Mutations in an antibody Fv directed at the endopeptidase CwlK

The target was CwlK of Bacillus subtilis, a peptidoglycan L-alanyl-D-glutamate endopeptidase.

Target sequence: EWHSQNALQDMPVPSDLHPIVKQNADALKAAAANKGIDVVITEGFRSFKEQDELYKQGRTKKGNIVTYARGGESYHNYGLAIDFALQKKDGSIIWDMEYDGNQNGKSDWLEVVEIAKTLGFEWGGDWKRFKDYPHLEMIPN

Starting Fv: VH: QVQLVQSGAEVKKPGASVKVSCKAFGYTPGKYLIHWVRQAPGQGLEWVGWIHFQKGETRYAQKFQGRVTMTRDTSISTAYMELSRLRSDDTAVYYCARADLGPVEVMESWGQGTMVTVSS VL: DIQMTQSPSSVSASVGDRVTIACQASQYIDDDLNWYQQRPGKAPQLLIYKASNLQSGVPSRFSGSGSGTDFTLTINSLQPEDFATYYCQQDYSDDYTFGGGTKLEIK

Predicted starting complex, target first:
Amino acid sequence: EWHSQNALQDMPVPSDLHPIVKQNADALKAAAANKGIDVVITEGFRSFKEQDELYKQGRTKKGNIVTYARGGESYHNYGLAIDFALQKKDGSIIWDMEYDGNQNGKSDWLEVVEIAKTLGFEWGGDWKRFKDYPHLEMIPN
Amino acid sequence: QVQLVQSGAEVKKPGASVKVSCKAFGYTPGKYLIHWVRQAPGQGLEWVGWIHFQKGETRYAQKFQGRVTMTRDTSISTAYMELSRLRSDDTAVYYCARADLGPVEVMESWGQGTMVTVSS
Amino acid sequence: DIQMTQSPSSVSASVGDRVTIACQASQYIDDDLNWYQQRPGKAPQLLIYKASNLQSGVPSRFSGSGSGTDFTLTINSLQPEDFATYYCQQDYSDDYTFGGGTKLEIK
């Protein structure tokens, strides 16, 4: 479960988000909505094969480099990470960390992060170096 | 568990260069830095720099700017440190260490060290 | 650069003793201080991170405290395997520095 790194090593190759991560992602969206904040999951599970294809972009395929991770090098490939953003009612995506859409004097982004931490997510914005502000992950212990 | 295995001991003359390798075994997902730390005989630990293993971005201690180059080959999970224009006071054991990126980025896993001896 | 000053440079103690090692930073480093143990002929091993957090697998007789500029590593009930050199290290700045080390000899 969430108590051992060895549990990650023994897991079969996943095809979707870890059930606990999916459940908590749904809880995150519901709790944020109760505060007037619409959350969209911009990146969830990405298979090893999908990651390898993404890695090829800007290397063996045309386009800009968009990742430095090969298949199996990202927690998204294990269903243990999600990326989020904020969304307006018209469907437009908000990446602005200072946006206060519910007008309570607090950053909507940081309120979502506070809920996420209560649910057990670790936030990439807390990383010491190379911060990743959309990134949330749950790593089994 | 991640294990870091370094290349073998080297003997060099002043003015030469040395390239030490650090290969990772026991994969875990995630982004990380590879630090290089050296220790002259009978002396303390001295940080040389780090490389972001996935991006290739580097940071070097000011003392080593212009003489050190850190690189990596992601296809074989190996980091390299090259030190040029060697002097006798570069004689040391050179360690690599892995620090996973996150809220706490500490040198958790260490290689066994590579002795580099610089003598005439 | 932030200078890290350890004291004492060496200490001799008996099994079962309490040993305290000090580390002082030349400027404020919050709690961004780590402690390492290095046994003779071996690579350093992380003991304590963020001043007071015990690394997984480290015996509970080790503890760390402090913030700002003054930090302490304490070993309660010293064991024969604790013979080693101990280093503090700051990662507050981008130019990492280590203390000079404290050699612990067990009588």
């Amino acid at each position: 479960e969430w108590h051992s790194q060895n549990a990650l090593q023994d897991m079969p190759v996943p095809s979707d988000l870890h059930p606990i991560v999916k459940q908590n992602a749904d809880a995150l969206k519901a709790a944020a909505a109760n505060k007037g904040i619409d959350v969209v999951i911009t990146e969830g599970f990405r298979s090893f094969k999908e990651q390898d294809e993404l890695y090829k972009q800007g290397r063996t395929k045309k386009g800009n480099i968009v990742t430095y991770a090969r298949g199996g090098e990202s927690y998204h490939n294990y269903g243990l990470a999600i990326d989020f953003a904020l969304q307006k009612k018209d469907g437009s995506i908000i990446w602005d960390m200072e946006y206060d859409g519910n007008q309570n004097g607090k950053s909507d982004w940081l309120e979502v992060v506070e809920i996420a931490k209560t649910l057990g997510f670790e936030w990439g914005g807390d990383w010491k170096r190379f911060k990743d502000y959309p990134h949330l992950e749950m790593i089994p212990n | 568990q991640v294990q870091l295995v370094q290349s073998g001991a080297e003997v060099k003359k002043p003015g030469a260069s040395v390239k030490v390798s650090c290969k990772a075994f026991g994969y875990t997902p995630g982004k990380y830095l590879i630090h290089w730390v050296r220790q002259a005989p009978g002396q303390g630990l001295e940080w040389v720099g780090w490389i972001h293993f996935q991006k290739g971005e580097t940071r070097y201690a000011q003392k080593f700017q212009g003489r050190v180059t850190m690189t990596r080959d992601t296809s074989i999970s190996t980091a390299y440190m090259e030190l040029s224009r060697l002097r006798s006071d570069d004689t040391a054991v050179y360690y690599c260490a892995r620090a996973d990126l996150g809220p706490v980025e500490v040198m958790e896993s260490w290689g066994q060290g590579t002795m580099v001896t610089v003598s005439s | 650069d932030i200078q890290m000053t350890q004291s004492p440079s060496s200490v001799s103690a008996s099994v079962g003793d309490r040993v305290t090692i000090a580390c002082q930073a030349s400027q404020y480093i919050d709690d961004d201080l780590n402690w390492y143990q290095q046994r003779p002929g071996k690579a350093p091993q992380l003991l304590i991170y963020k001043a007071s957090n015990l690394q997984s697998g480290v015996p509970s007789r080790f503890s760390g405290s402090g913030s700002g500029t003054d930090f302490t590593l304490t070993i309660n009930s010293l064991q024969p395997e604790d013979f080693a050199t101990y280093y503090c290290q700051q990662d507050y700045s981008d130019d990492y520095t280590f203390g000079g080390g404290t050699k612990l000899e067990i009588k």

Binder residues carry the prefix H: (heavy chain) or L: (light chain), and target residues carry none. Numbering is sequential along each chain.

The site had two main parts. Leu8, Tyr75, Tyr78 and the backbone around Glu73 met CDR-H1. The stretch from Asp126 to Phe130 presented basic side chains to light-chain aspartates and an aromatic ring to CDR-H2 and CDR-H3. CDR-H2 also rested against Tyr68.

All structures and binding outcomes described here were computed, not measured. Each design was made from and compared with the reference, the best design up to that point.

1. With H:p.Leu101Trp in CDR-H3, the modelled interface deteriorated. The leucine had packed against Phe130, whereas the tryptophan variant could not be placed reliably on the target. The indole may have been too bulky for the space beside that ring.

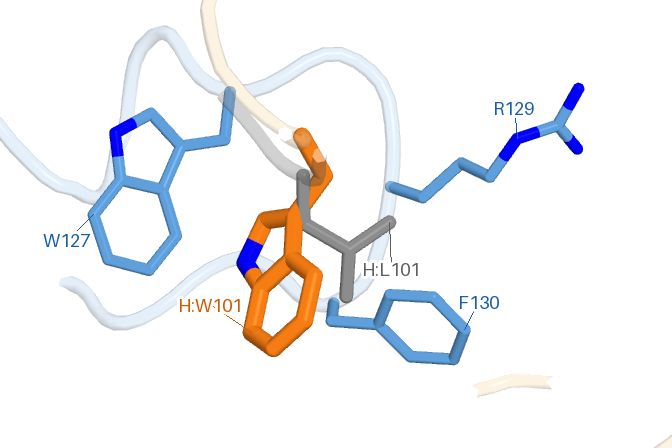
H:p.Leu101Trp with Trp127, Arg129 and Phe130, showing the old side chain in gray, the new in orange and target residues in blue. In every panel, a dashed line is a polar contact in that particular model; the discussion ignores those that don't recur across predictions.

2. The modelled interface also deteriorated with H:p.Pro29Tyr in CDR-H1. Proline had sat against Leu8, Tyr75 and Tyr78, its backbone hydrogen-bonded to Tyr75. No dependable binding mode emerged for the variant, suggesting that this hydrophobic patch could not accommodate a large ring.

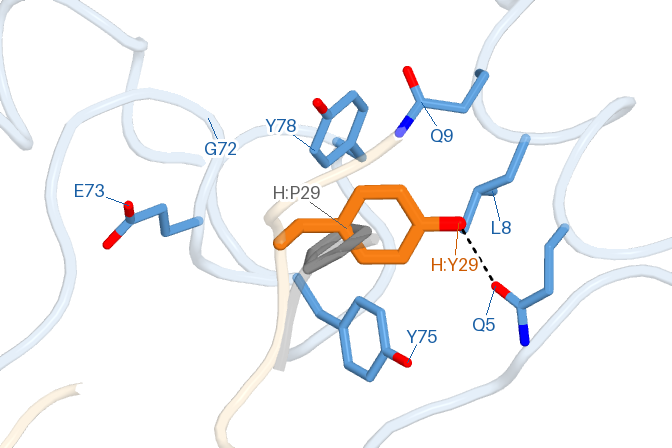
H:p.Pro29Tyr beside Leu8, Tyr75 and Tyr78.

3. L:p.Tyr92Glu in CDR-L3 left the modelled interface about level. Both side chains only grazed Lys128, and the added negative charge formed no salt bridge with it.

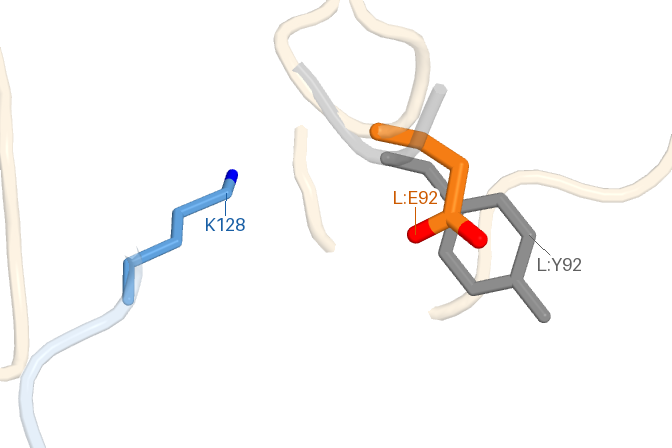
L:p.Tyr92Glu near Lys128.

4. After H:p.Lys55Val + L:p.Tyr96Trp, in CDR-H2 and CDR-L3, the modelled interface held steady. Valine preserved the lysine's packing on Tyr68. Tryptophan lost the tyrosine's hydrogen bond and most of its contact with Arg129, a loss that was presumably either minor or offset.

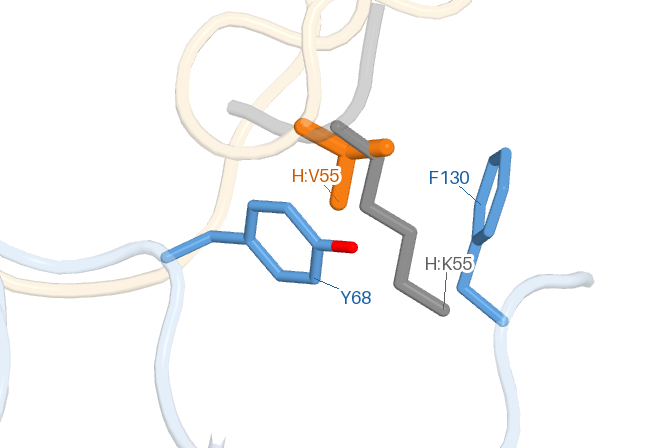
H:p.Lys55Val with Tyr68 and Phe130.

5. H:p.Pro29Val improved the modelled interface, and this design became the reference. Valine kept the packing on Tyr75 and Tyr78 and added Glu73 and Ser74, while giving up Leu8 and the backbone hydrogen bond. H:Tyr27 now covered Leu8, and H:Lys31 reached Trp127 and Asp132. A compact hydrophobic residue without proline's backbone constraint may have let the loop settle more favorably.

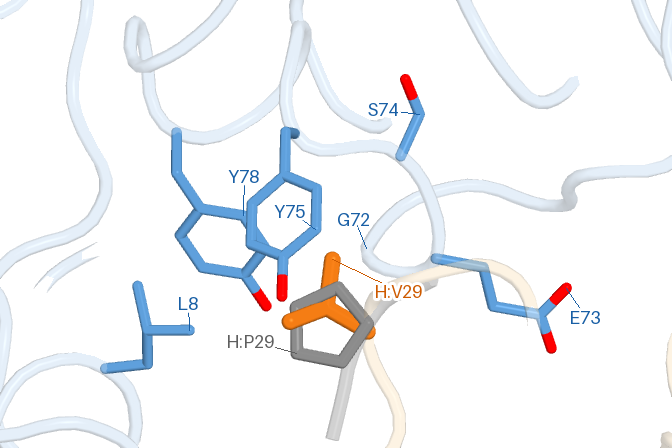
H:p.Pro29Val among Glu73, Ser74, Tyr75 and Tyr78.

6. H:p.Pro103Tyr in CDR-H3 caused the modelled interface to deteriorate. Like proline in the reference, tyrosine merely brushed Asp126, Trp127 and Lys128. Elsewhere, H:Trp50 lost its packing on Phe130, and H:Lys31 its new contacts. Proline's rigidity may have helped to position the surrounding residues.

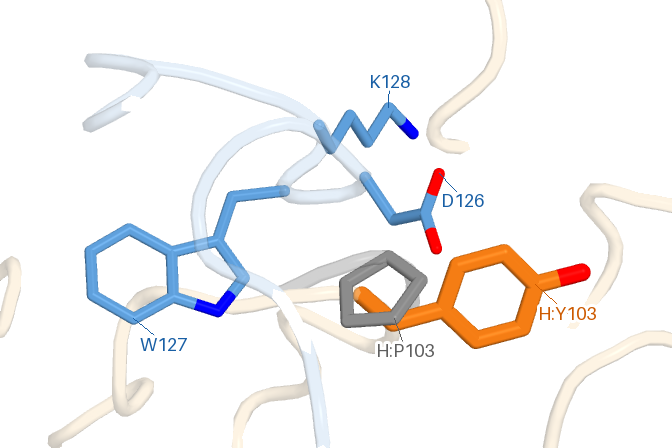
H:p.Pro103Tyr beside Asp126, Trp127 and Lys128.

7. The modelled interface neither improved nor deteriorated with H:p.Gln54Trp in CDR-H2. Tryptophan retained the glutamine's packing on Tyr68 and extended to Glu73, but framework residue H:Thr74 lost its hydrogen bond to Arg70. Gains and losses may have cancelled.

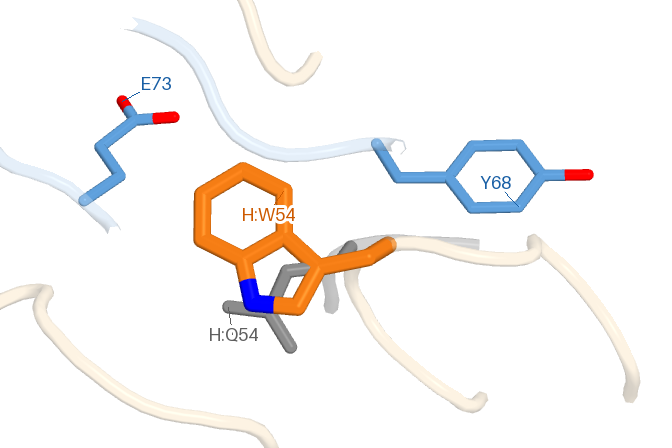
H:p.Gln54Trp with Tyr68 and Glu73.

8. With H:p.Tyr27Ser + H:p.Val29Tyr in CDR-H1, the modelled interface deteriorated sharply. H:Tyr27 had packed on Gln5 and Leu8 and hydrogen-bonded to Tyr75, while H:Val29 had occupied the tyrosine patch. The variant had no reliable placement. Design 2 cast suspicion on the tyrosine at H:29, although the serine may have contributed.

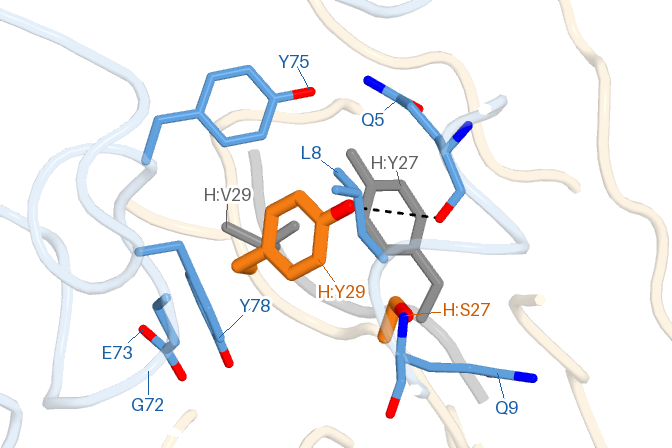
H:p.Tyr27Ser + H:p.Val29Tyr near Gln5, Leu8, Tyr75 and Tyr78.

9. H:p.Tyr27Leu made no appreciable difference to the quality of the modelled interface. Leucine maintained the packing on Gln5 and Leu8 but could not hydrogen-bond to Tyr75. That bond appeared dispensable, though new ones elsewhere, including one from H:Asp100 to Gln5, may have compensated.

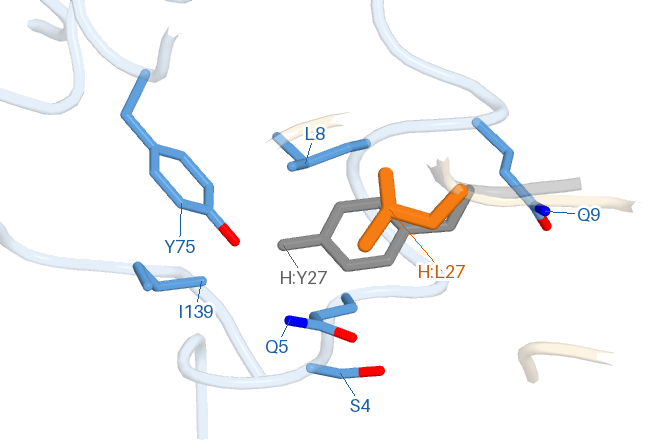
H:p.Tyr27Leu with Gln5, Leu8 and Tyr75.

10. The modelled interface stayed level under H:p.Tyr27Thr + H:p.Gln54Met. Threonine kept Gln5, lost Leu8 and Tyr75, and bonded to Gln9 through its backbone. Methionine lay against Tyr68 and additionally Glu73. CDR-H1 seemed to shift, since H:Val29 exchanged Glu73 and Ser74 for Leu8 and H:Gly30 lost its backbone bond to Glu73.

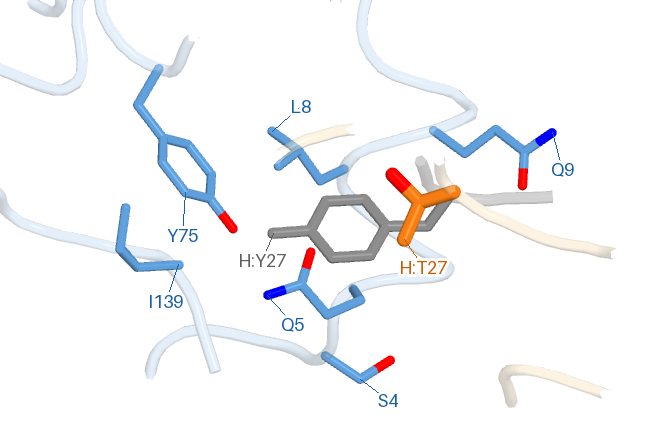
H:p.Tyr27Thr beside Gln5, Leu8 and Gln9.

11. H:p.Tyr27Asn + H:p.Pro103Phe led the modelled interface to deteriorate. No trustworthy complex was obtained, so new contacts could not be assigned. Polar asparagine may have replaced tyrosine poorly against Leu8, and the aromatic ring at H:103 recalled design 6, but the effects could not be separated.

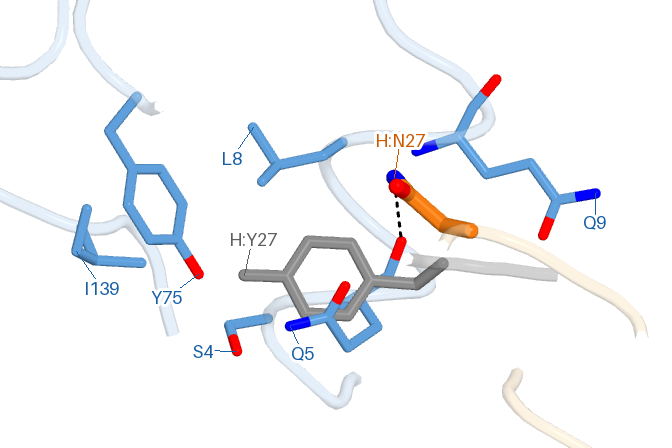
H:p.Tyr27Asn near Gln5, Leu8 and Tyr75.

12. On introducing H:p.Val29His, the modelled interface deteriorated severely. Valine's packing on Glu73, Ser74, Tyr75 and Tyr78 gave way to an uncertain binding mode. As with tyrosine, a larger, more polar aromatic side chain probably fitted this patch badly.

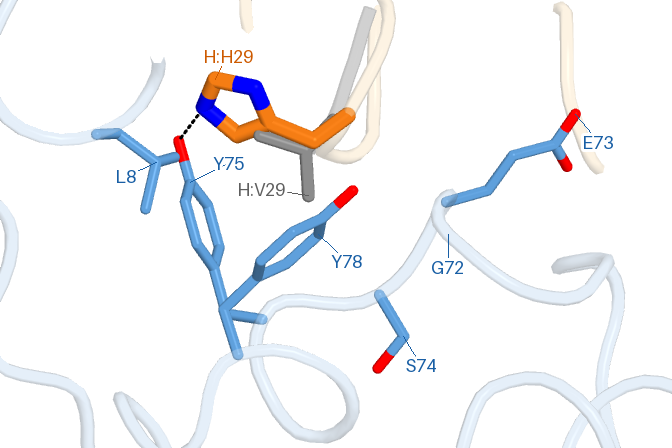
H:p.Val29His among Glu73, Ser74, Tyr75 and Tyr78.

13. With H:p.Lys31Glu in CDR-H1, the modelled interface improved, and the mutation joined H:Val29 in the reference. Lysine had packed on Trp127 and formed a salt bridge with Asp132, whereas glutamate made no lasting contact. However, H:Leu101 gained packing on Trp127, and L:Asp91 on Lys128. The benefit may therefore have been indirect, with the lysine's departure opening Trp127 to CDR-H3.

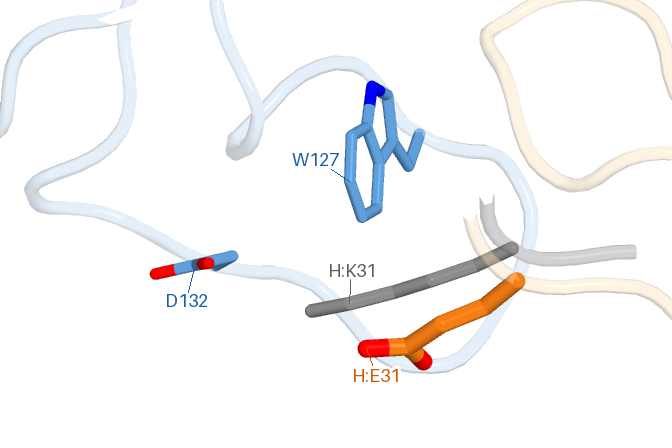
H:p.Lys31Glu with Trp127 and Asp132.

14. Following H:p.Gln54Gly + H:p.Pro103Asp, the modelled interface deteriorated. Glycine, like glutamine in this reference, scarcely reached Tyr68. Aspartate packed on Asp126, which proline had only brushed, while Lys128 lost its salt bridge to L:Asp32 and its packing with L:Asp91. Repulsion between the adjacent acids or greater loop flexibility could have been responsible.

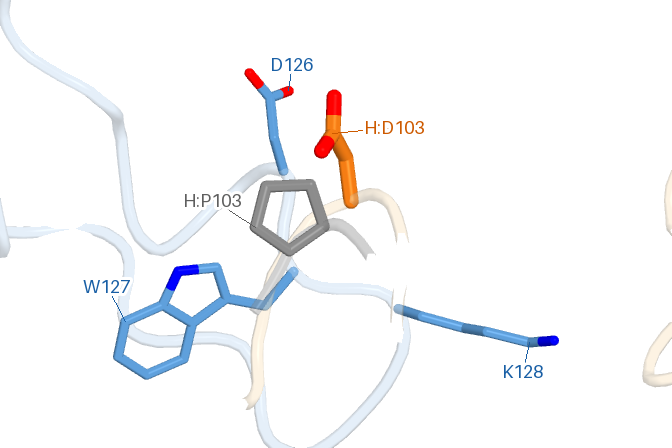
H:p.Pro103Asp beside Asp126, Trp127 and Lys128.

15. H:p.Lys55Ile left the modelled interface on a par with the reference. Isoleucine packed on Tyr68 and Phe130 as lysine had. Together with design 4, this suggested that the position contributed hydrocarbon surface more than charge.

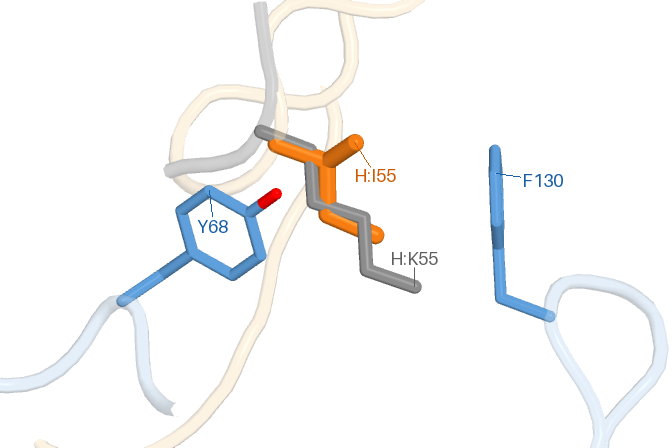
H:p.Lys55Ile with Tyr68 and Phe130.

16. H:p.Val106Thr + H:p.Met107Phe in CDR-H3 improved the modelled interface slightly, and both were retained. Neither position contacted the target steadily, before or after. Arg129 gained a bond to the L:Ser93 backbone and packing with L:Asp94, but lost a salt bridge to H:Glu105 and packing with H:Trp50 and L:Tyr96. These exchanges did not clearly explain the gain.

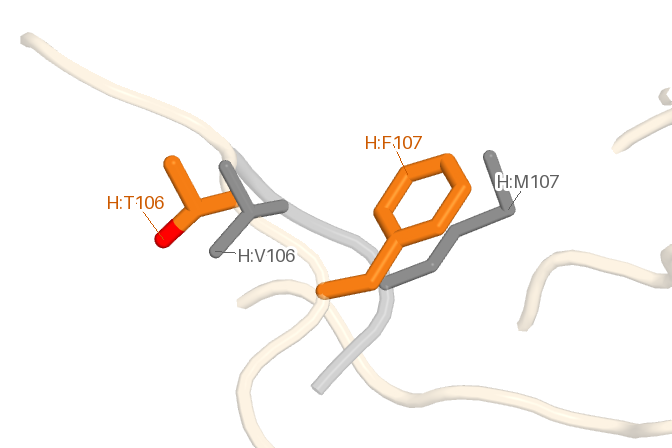
H:p.Val106Thr + H:p.Met107Phe, with no target residue near enough to be drawn.

Design 16 was the best overall, carrying H:p.Pro29Val + H:p.Lys31Glu + H:p.Val106Thr + H:p.Met107Phe. Its modelled interface was greatly improved over the start, although predicted with only moderate confidence.

Final Fv: VH: QVQLVQSGAEVKKPGASVKVSCKAFGYTVGEYLIHWVRQAPGQGLEWVGWIHFQKGETRYAQKFQGRVTMTRDTSISTAYMELSRLRSDDTAVYYCARADLGPVETFESWGQGTMVTVSS VL: DIQMTQSPSSVSASVGDRVTIACQASQYIDDDLNWYQQRPGKAPQLLIYKASNLQSGVPSRFSGSGSGTDFTLTINSLQPEDFATYYCQQDYSDDYTFGGGTKLEIK

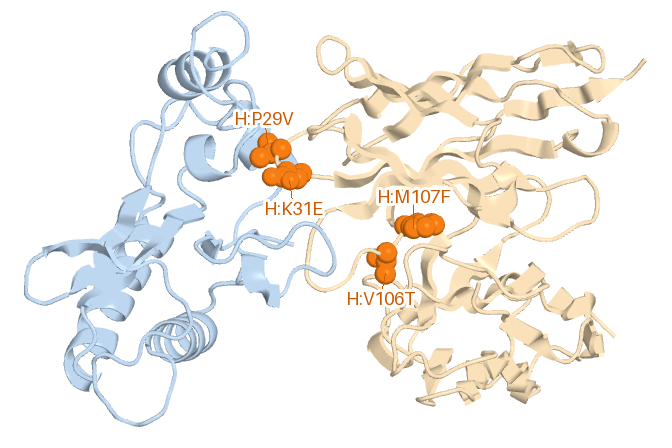
The final complex, with the target in pale blue, the binder in pale orange and side chains differing from the start as orange spheres.

Overall, the predictions favored a binder that engaged both parts of the site. At the first, they favored compact, hydrophobic valine at H:29 against Tyr75 and Tyr78, next to the backbone bond from H:Gly30 to Glu73. At the second, they favored leucine over tryptophan at H:101, beside Phe130. The best design also surrounded Phe130 with CDR-H2 residues and paired L:Asp32 and L:Asp91 with Lys128 and L:Asp94 with Arg129, although these aspartates were never varied. Glutamate was preferred to lysine at H:31, while H:27, H:54 and H:55 each tolerated substitutes that preserved some packing. The predictions disfavored aromatic rings at H:29 and every design that replaced the proline at H:103.